The target was endoribonuclease YbeY from Oscillatoriophycideae.

Target sequence: MDCEIFVENNSGLDLPELAIAPWENHLNRWLGELAGELPPADGYELTLRFTHDGEIQALNHQYRQKDQPTDVLSFAALEDNFGSPLPPGEALYLGDIIVSVDTAQRQAQEQNHSLQTELGWLVSHGLLHLLGWDHPDEDQLLQMLNRQGVLLRNVQLIP

Starting minibinder sequence: MTLAEELRIAYREAIKIRRDGARESKRVIKEHPEYKDEYAEIYKRATDNVIFYRFLYLQALKNQ

A model of the two together, with the target as the first chain:
């Protein structure tokens, strides 16, 4: 599987938990584990942006009509009826995952675990949303959380 | 061509421009790390365009 993963840090923070190469590697591994749920393509592309509360609040307001910060936003391309056949060799764009590091820091403290672990939960959640997962009820939420746990364990972000 | 079709093309083109720019920036920064912050800003603006054209496209689809 050929994956092009772009990670950008727009949080204003210089933290080891935000290092680009580890997140590229995690997402590459996770896409491999989820390959059976992807449309067939020669390659895949996605972007992960770490940001701050101000930017994610503006995005949430503008695109979700909620004027408040949130922890993660996903802009899925597969839902957008984008799917005309791609030229050979062109990567299938999956979408963008936007995560507020400010919110992740607060949630990590509230949950009594590391920022690295919290970011793992948020990024994996955003990834599953790009692939069409949703949790309209509690049973589907538990299924989604269970799948995220497998992903996180496979890259040692949880025990 | 409909407005939705035009916006889908613009959305797809924004994705391509970002992808092509990111591939070039990785090559350039490898030899010229002093441009890292400038290329990061370019990528950020490209992402803003992708999200914006996605929104316009979805709005046009809803209005069909």
């Amino acid at each position: 599987m050929d994956c092009e993963i772009f990670v950008e840090n727009n949080s204003g923070l210089d933290l080891p938990e935000l290092a680009i190469a580890p997140w590229e590697n995690h997402l590459n591994r996770w896409l491999g584990e989820l390959a059976g749920e992807l449309p067939p393509a020669d390659g895949y592309e996605l972007t992960l942006r770490f940001t701050h509360d101000g930017e994610i609040q503006a995005l949430n307001h503008q695109y979700r009509q909620k004027d408040q910060p949130t922890d993660v936003l996903s802009f899925a391309a597969l839902e957008d009826n984008f799917g005309s056949p791609l030229p050979p060799g062109e990567a299938l764009y999956l979408g963008d995952i936007i995560v507020s590091v400010d919110t992740a820091q607060r949630q990590a403290q509230e949950q009594n675990h590391s920022l690295q672990t919290e970011l793992g939960w948020l990024v994996s959640h955003g990834l599953l949303h790009l692939l069409g997962w949703d949790h309209p009820d509690e049973d589907q939420l538990l299924q989604m959380l269970n799948r995220q746990g497998v992903l996180l364990r496979n890259v040692q972000l949880i025990p | 061509m409909t407005l939705a079709e035009e916006l889908r093309i613009a959305y797809r083109e924004a994705i391509k421009i970002r992808r092509d720019g990111a591939r070039e920036s990785k090559r350039v920064i490898k030899e010229h790390p002093e441009y890292k912050d400038e290329y990061a800003e370019i990528y950020k603006r490209a992402t803003d365009n992708v999200i914006f054209y996605r929104f316009l496209y979805l709005q046009a689809l809803k209005n069909q």

All structures and binding outcomes described here were computed, not measured.

For the binder substitution arginine 8 to threonine, the predicted binding outlook was negative. Arg8 had only grazed the target's Phe82 and Ser84, and threonine made no lasting contact. So small a loss hardly explained the result, and the starting design remained the running best.

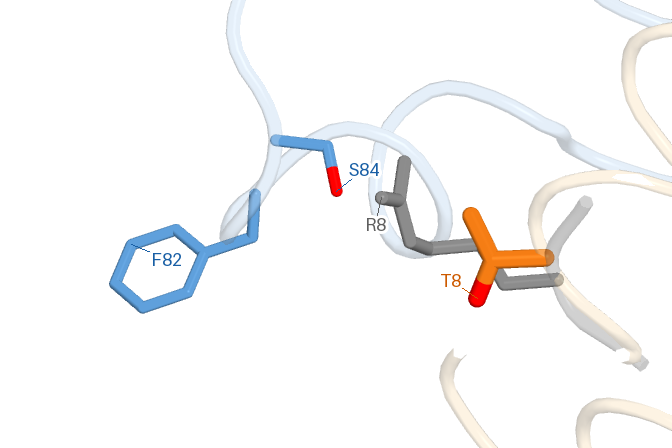
Arginine 8 to threonine near target Phe82 and Ser84, with the old side chain gray, the new one orange and target residues blue. Throughout, dashed lines are the polar contacts of just the one model drawn; only those that persist from model to model count as bonds in the text.

Predicted binding after changing phenylalanine 55 to histidine was stronger. Both rings rested against the target's Tyr63, while binder Tyr11, Arg54 and Tyr57 gained contact with target Leu78. The smaller, more polar ring may have let the helices settle differently. His55 was carried forward.

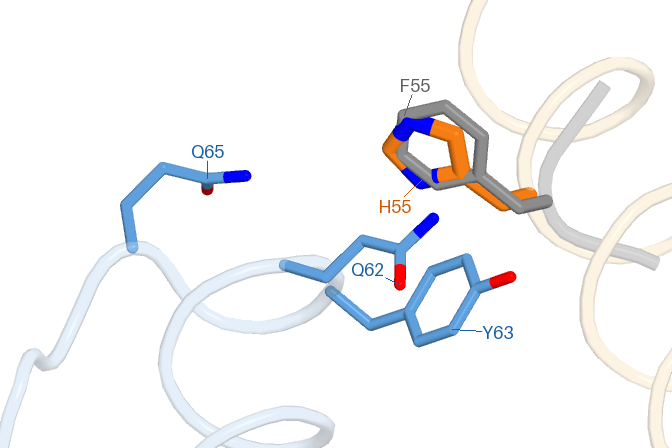
Phenylalanine 55 to histidine, with target Gln62, Tyr63 and Gln65.

With arginine 8 to glutamine in place, modelled binding fell. Arg8 had been hydrogen bonding to the backbone of target Phe82, whereas glutamine only brushed target Asp80 and Ser84. Binder Tyr11 and Arg12 also left Phe82, which may explain the cost in this setting.

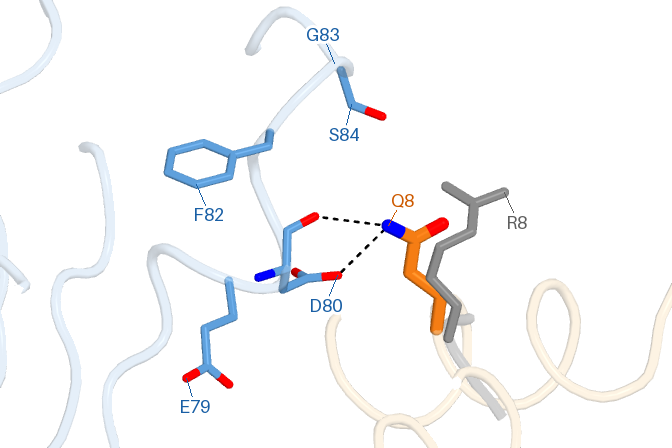
Arginine 8 to glutamine, with target Asp80, Phe82 and Ser84.

Together, arginine 18 to glutamine, alanine 22 to aspartate, lysine 26 to glutamine and tyrosine 57 to tryptophan left the binder's predicted hold far looser than that of the running best. The variant could not be placed reliably. Arg18 had paired with target Asp96, and Ala22 had sat against target Phe6. Making the binder more negative opposite an acidic surface was a plausible cause.

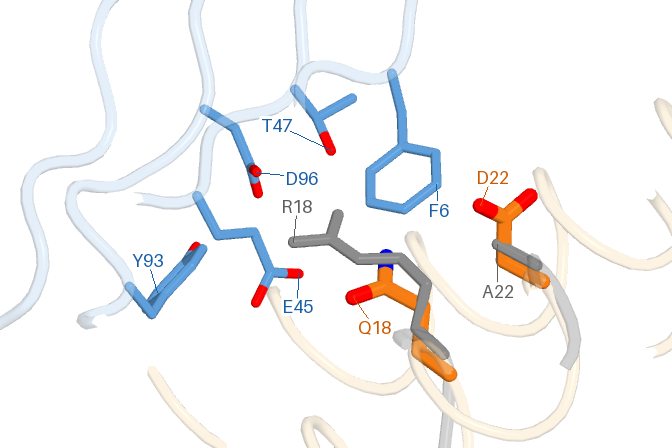
Arginine 18 to glutamine and alanine 22 to aspartate, overlaid on the earlier pose near target Phe6 and Asp96.

For tyrosine 43 to phenylalanine with arginine 54 to tyrosine, both in the second helix, the computed outlook was strongly negative. Phe43 stayed against target Phe6, Glu8 and Thr47 but lacked the hydroxyl that had bonded to that threonine. Tyr54 kept arginine's hydrogen bond to the backbone of target Ala76, but gave up the positive charge and the contact with target Leu78.

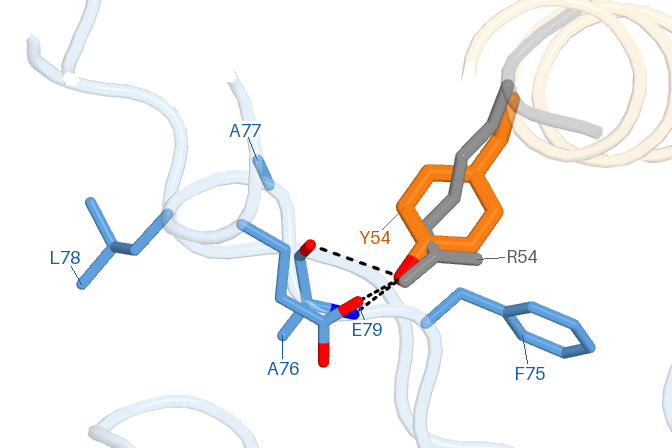
Arginine 54 to tyrosine, with target Phe75, Ala76, Leu78 and Glu79.

Modelled binding after lysine 16 to alanine and tyrosine 43 to methionine was stronger, and both were kept. Position 16 had no stable contact before or after, and Met43 only skimmed target Glu8. The gain may have arisen elsewhere, as binder Arg18 engaged target Phe6 and Thr47, and binder Lys26 paired with target Glu24. Tyr43's hydrogen bond appeared dispensable, casting suspicion on position 54 in the previous variant.

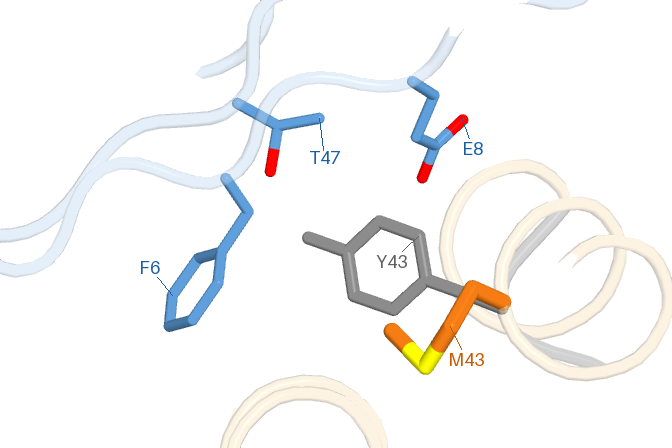
Tyrosine 43 to methionine, with target Phe6, Glu8 and Thr47.

With isoleucine 15 to valine and valine 50 to alanine in place, predicted binding fell. The original residues, one on each helix, had both leaned on target Tyr93. Val15 still reached it but Ala50 did not, suggesting that thinning the nonpolar cover over this ring was costly.

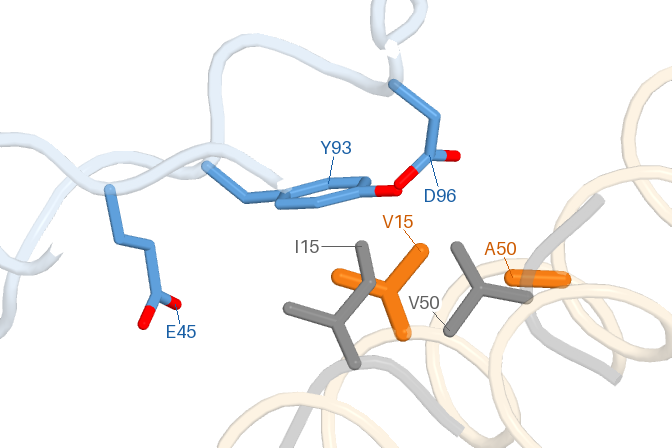
Isoleucine 15 to valine and valine 50 to alanine, with target Glu45, Tyr93 and Asp96.

Arginine 12 to leucine with arginine 54 to phenylalanine left the computed hold far looser. Leu12 lost a salt bridge to target Glu79. Phe54 lay against target Ala76 and Ala77, but its ring could not donate the hydrogen bond that arginine had made to the backbone there. Either loss could have mattered.

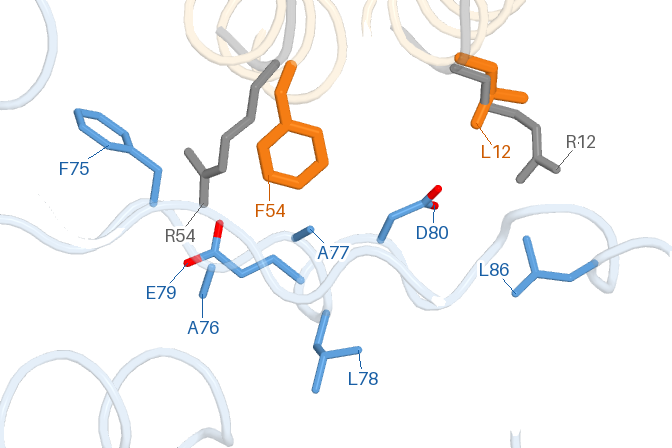
Arginine 54 to phenylalanine and arginine 12 to leucine, with target Ala76, Ala77 and Glu79.

For tyrosine 11 to tryptophan, the predicted outlook was neutral. Tyr11 had touched target Leu78 and bonded to its backbone, while the larger ring lay against target Ala77 and Asp80. The exchange seemed roughly even, and Tyr11 stayed.

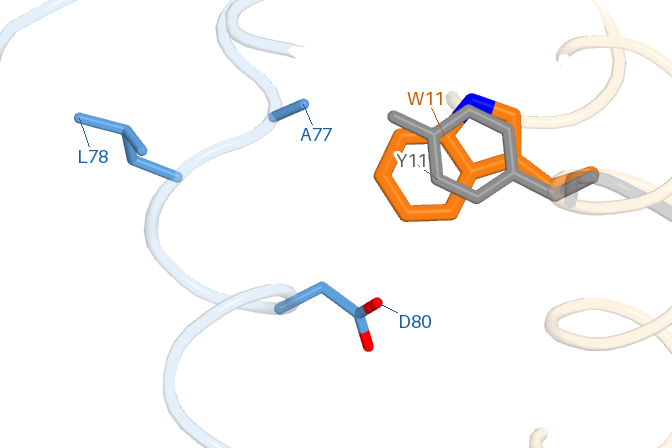
Tyrosine 11 to tryptophan, with target Ala77, Leu78 and Asp80.

Expected binding after arginine 23 to lysine and leucine 58 to glycine was about the same. Arg23's salt bridge to target Glu4 and Leu58's packing against target Leu78 both faded to glancing contacts. Neither seemed essential in this pose, and the running best was unchanged.

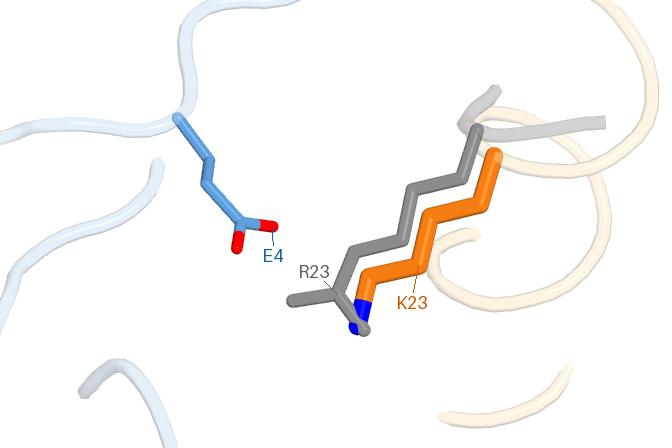
Arginine 23 to lysine, with target Glu4.

With arginine 8 to glutamine, arginine 18 to glutamine, isoleucine 29 to valine and valine 50 to tryptophan in place, predicted binding rose. The binder shifted on the target. Where Val50 had met only target Tyr93, Trp50 spread across target Phe75, Ala76, Ala77, Gly95 and Asp96, hydrogen bonding to that aspartate. Gln18 left target Phe6 and Thr47 to bond with Tyr93 and Asp96, Gln8 traded target Glu79 for Phe82, and position 29 still made no lasting contact.

Tryptophan offers both a broad nonpolar face and a hydrogen bond donor, which plausibly suited this patch, although its contribution was not isolated. Both glutamines had appeared in losing variants, so their value may have depended on context. All four substitutions were carried forward.

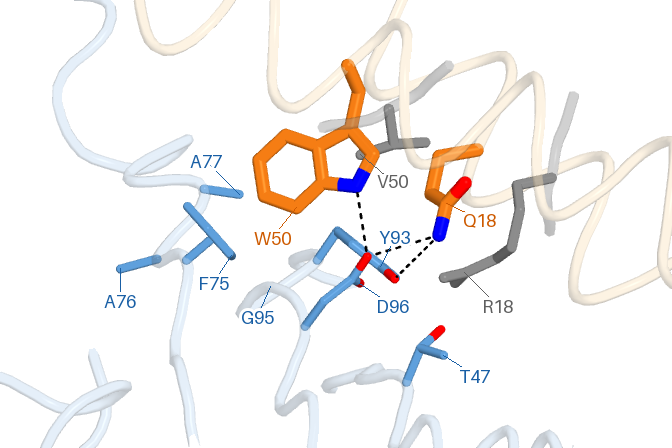
Valine 50 to tryptophan and arginine 18 to glutamine, with target Phe75, Tyr93 and Asp96.

Alanine 22 to phenylalanine left the modelled hold far looser than that of the new running best. The ring kept alanine's contact with target Phe6 and added target Thr47, but along the same helix binder Arg12, Ile15 and Arg19 lost target Ser84, Phe82 and Glu79, respectively. Bulk at this close approach probably nudged the helix out of position.

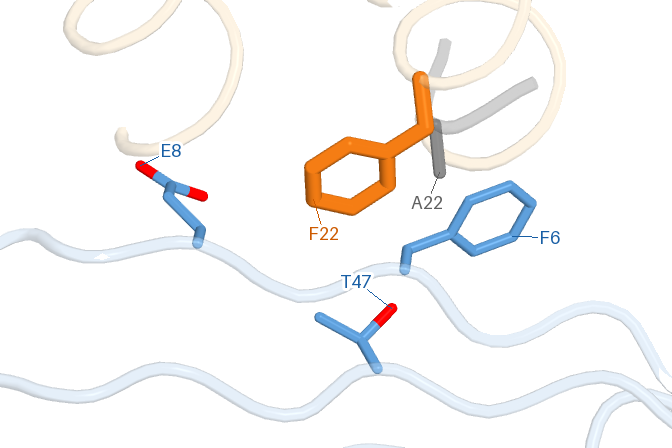
Alanine 22 to phenylalanine, with target Phe6, Glu8 and Thr47.

For arginine 23 to glutamate, methionine 43 to alanine, lysine 44 to alanine and tryptophan 50 to valine, the predicted outlook was negative. The pose moved, and Val50 reached only target Tyr93. Glu23 faced the like charge of target Glu4, where arginine had paired with target Glu45 and Glu90. The alanines weakened contact with target Glu8 and removed a salt bridge to target Glu55. No single loss could be blamed.

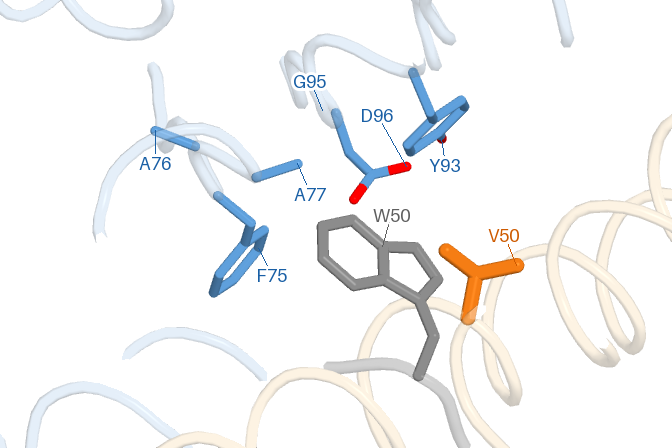
Tryptophan 50 to valine, with target Phe75, Tyr93 and Asp96.

Computed binding after isoleucine 15 to valine, arginine 23 to glutamate, lysine 26 to arginine and arginine 54 to aspartate was far weaker. No trustworthy arrangement emerged, so the new contacts were unknown. The charge reversals probably disrupted Arg23's pairing with target glutamates and Arg54's bond to the target backbone.

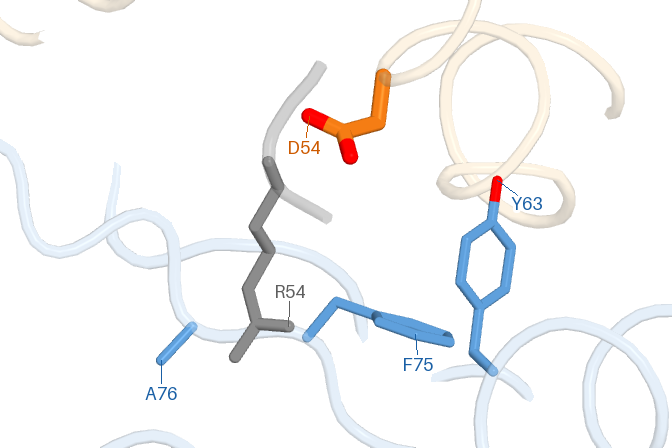
Arginine 54 to aspartate, overlaid on the earlier pose near target Tyr63, Phe75 and Ala76.

With isoleucine 15 to arginine and arginine 54 to phenylalanine in place, predicted binding fell sharply. In a shifted pose, Arg15 paired with target Glu45 and kept Tyr93, but lacked isoleucine's contacts with target Glu79 and Phe82. Phe54 again lost the bond to target Ala76. The added salt bridge apparently could not compensate.

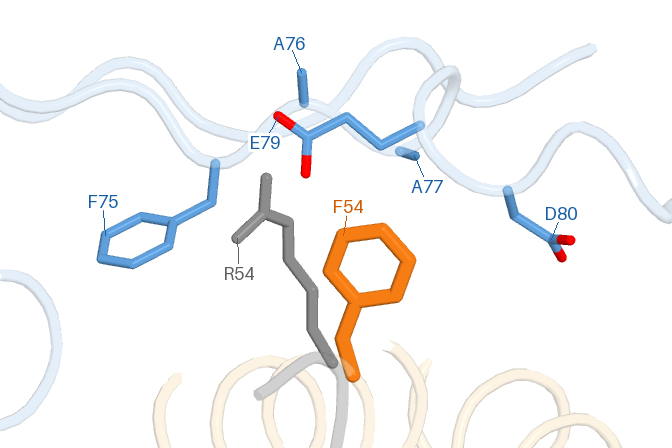
Arginine 54 to phenylalanine, with target Phe75, Ala76 and Ala77.

Aspartate 48 to proline left the expected hold far looser. It removed a like charge near target Glu55, but proline made no stable contact, binder Met43 lost target Glu8 and Arg49, and binder Lys44 lost target Glu55. Proline lacks the backbone hydrogen that a helix needs and probably distorted the second helix.

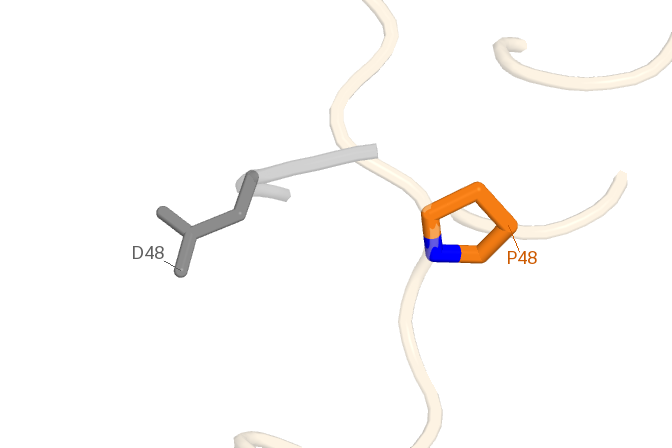
Aspartate 48 to proline, with the old binder overlaid on the new pose and no target residue near enough to draw.

For arginine 19 to methionine, the modelled outlook was negative. Arg19 had formed salt bridges with target Glu45, Glu79 and Glu90 and bonded to the backbone of target Ala91. Methionine fitted against target Glu45, Ala91 and Tyr93 without those polar links, suggesting that this acidic site rewarded charge as well as length.

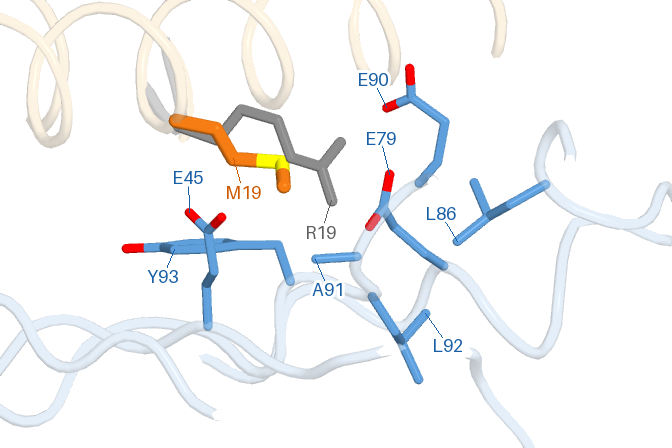
Arginine 19 to methionine, with target Glu45, Glu79, Glu90 and Tyr93.

Predicted binding after tyrosine 11 to phenylalanine, arginine 23 to lysine, isoleucine 51 to glutamate and arginine 54 to glutamine was far weaker. The variant's placement was too uncertain to interpret. Besides losing Arg54, it lacked the Tyr11 hydroxyl that had bonded to target Ala77 and put a charge where Ile51 had nestled against target Tyr63 and Phe75. Any of these could have hurt.

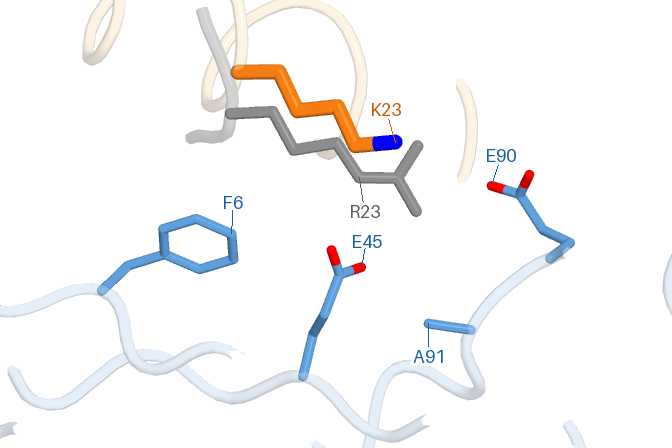
Arginine 23 to lysine, overlaid on the earlier pose near target Phe6, Glu45 and Glu90.

With glutamine 18 to arginine, arginine 23 to lysine, lysine 26 to arginine and histidine 55 to serine in place, computed binding fell steeply. Arg18 paired with target Glu8 and Asp96 but approached the positive target Arg49, while Ser55 still touched target Tyr63. Lys23 lost target Glu45 and Glu90, and Arg26 lost target Glu4, Ile5 and Phe6. Preserving charge at those positions had not preserved their contacts.

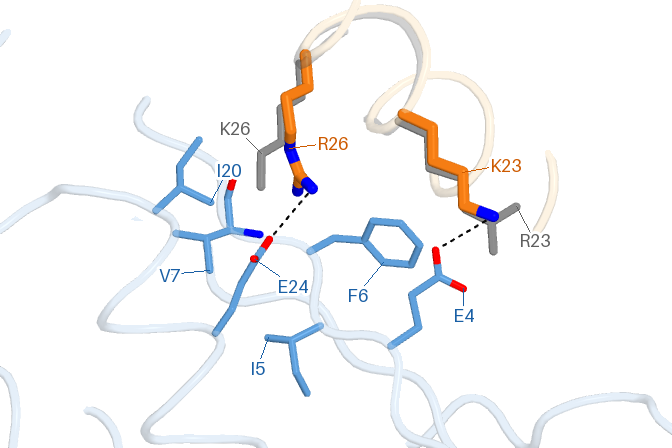
Lysine 26 to arginine and arginine 23 to lysine, with the old binder overlaid on the new pose near target Glu4, Phe6 and Glu24.

The best design overall carried Gln8, Ala16, Gln18, Val29, Met43, Trp50 and His55, and was predicted to bind far better than the start.

Final sequence: MTLAEELQIAYREAIAIQRDGARESKRVVKEHPEYKDEYAEIMKRATDNWIFYRHLYLQALKNQ

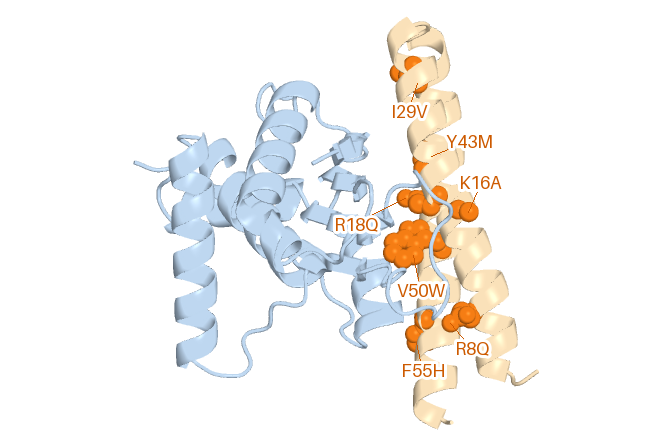
The final complex, with the target pale blue, the binder pale orange and side chains that differ from the start as orange spheres.

On the binder's first helix, the predictions favored positive side chains facing the target's glutamates, most clearly Arg19 and, less certainly, Arg23 and Lys26. They also favored a small residue at 22 against target Phe6 and nonpolar Ile15 against target Phe82 and Tyr93. Either tyrosine or tryptophan served at 11, and Gln18 supplied hydrogen bonds to target Tyr93 and Asp96.

On the second helix, the favored combination placed broad Trp50 over target Phe75 and Asp96, with nonpolar Ile51 and the polar ring of His55 against target Tyr63. Arg54 bonded to the backbone of target Ala76, and every variant replacing it fared far worse, although none changed it alone. The predictions argued against bulk at 22, proline at 48, a neutral residue at 19 and new acidic side chains facing this already acidic target.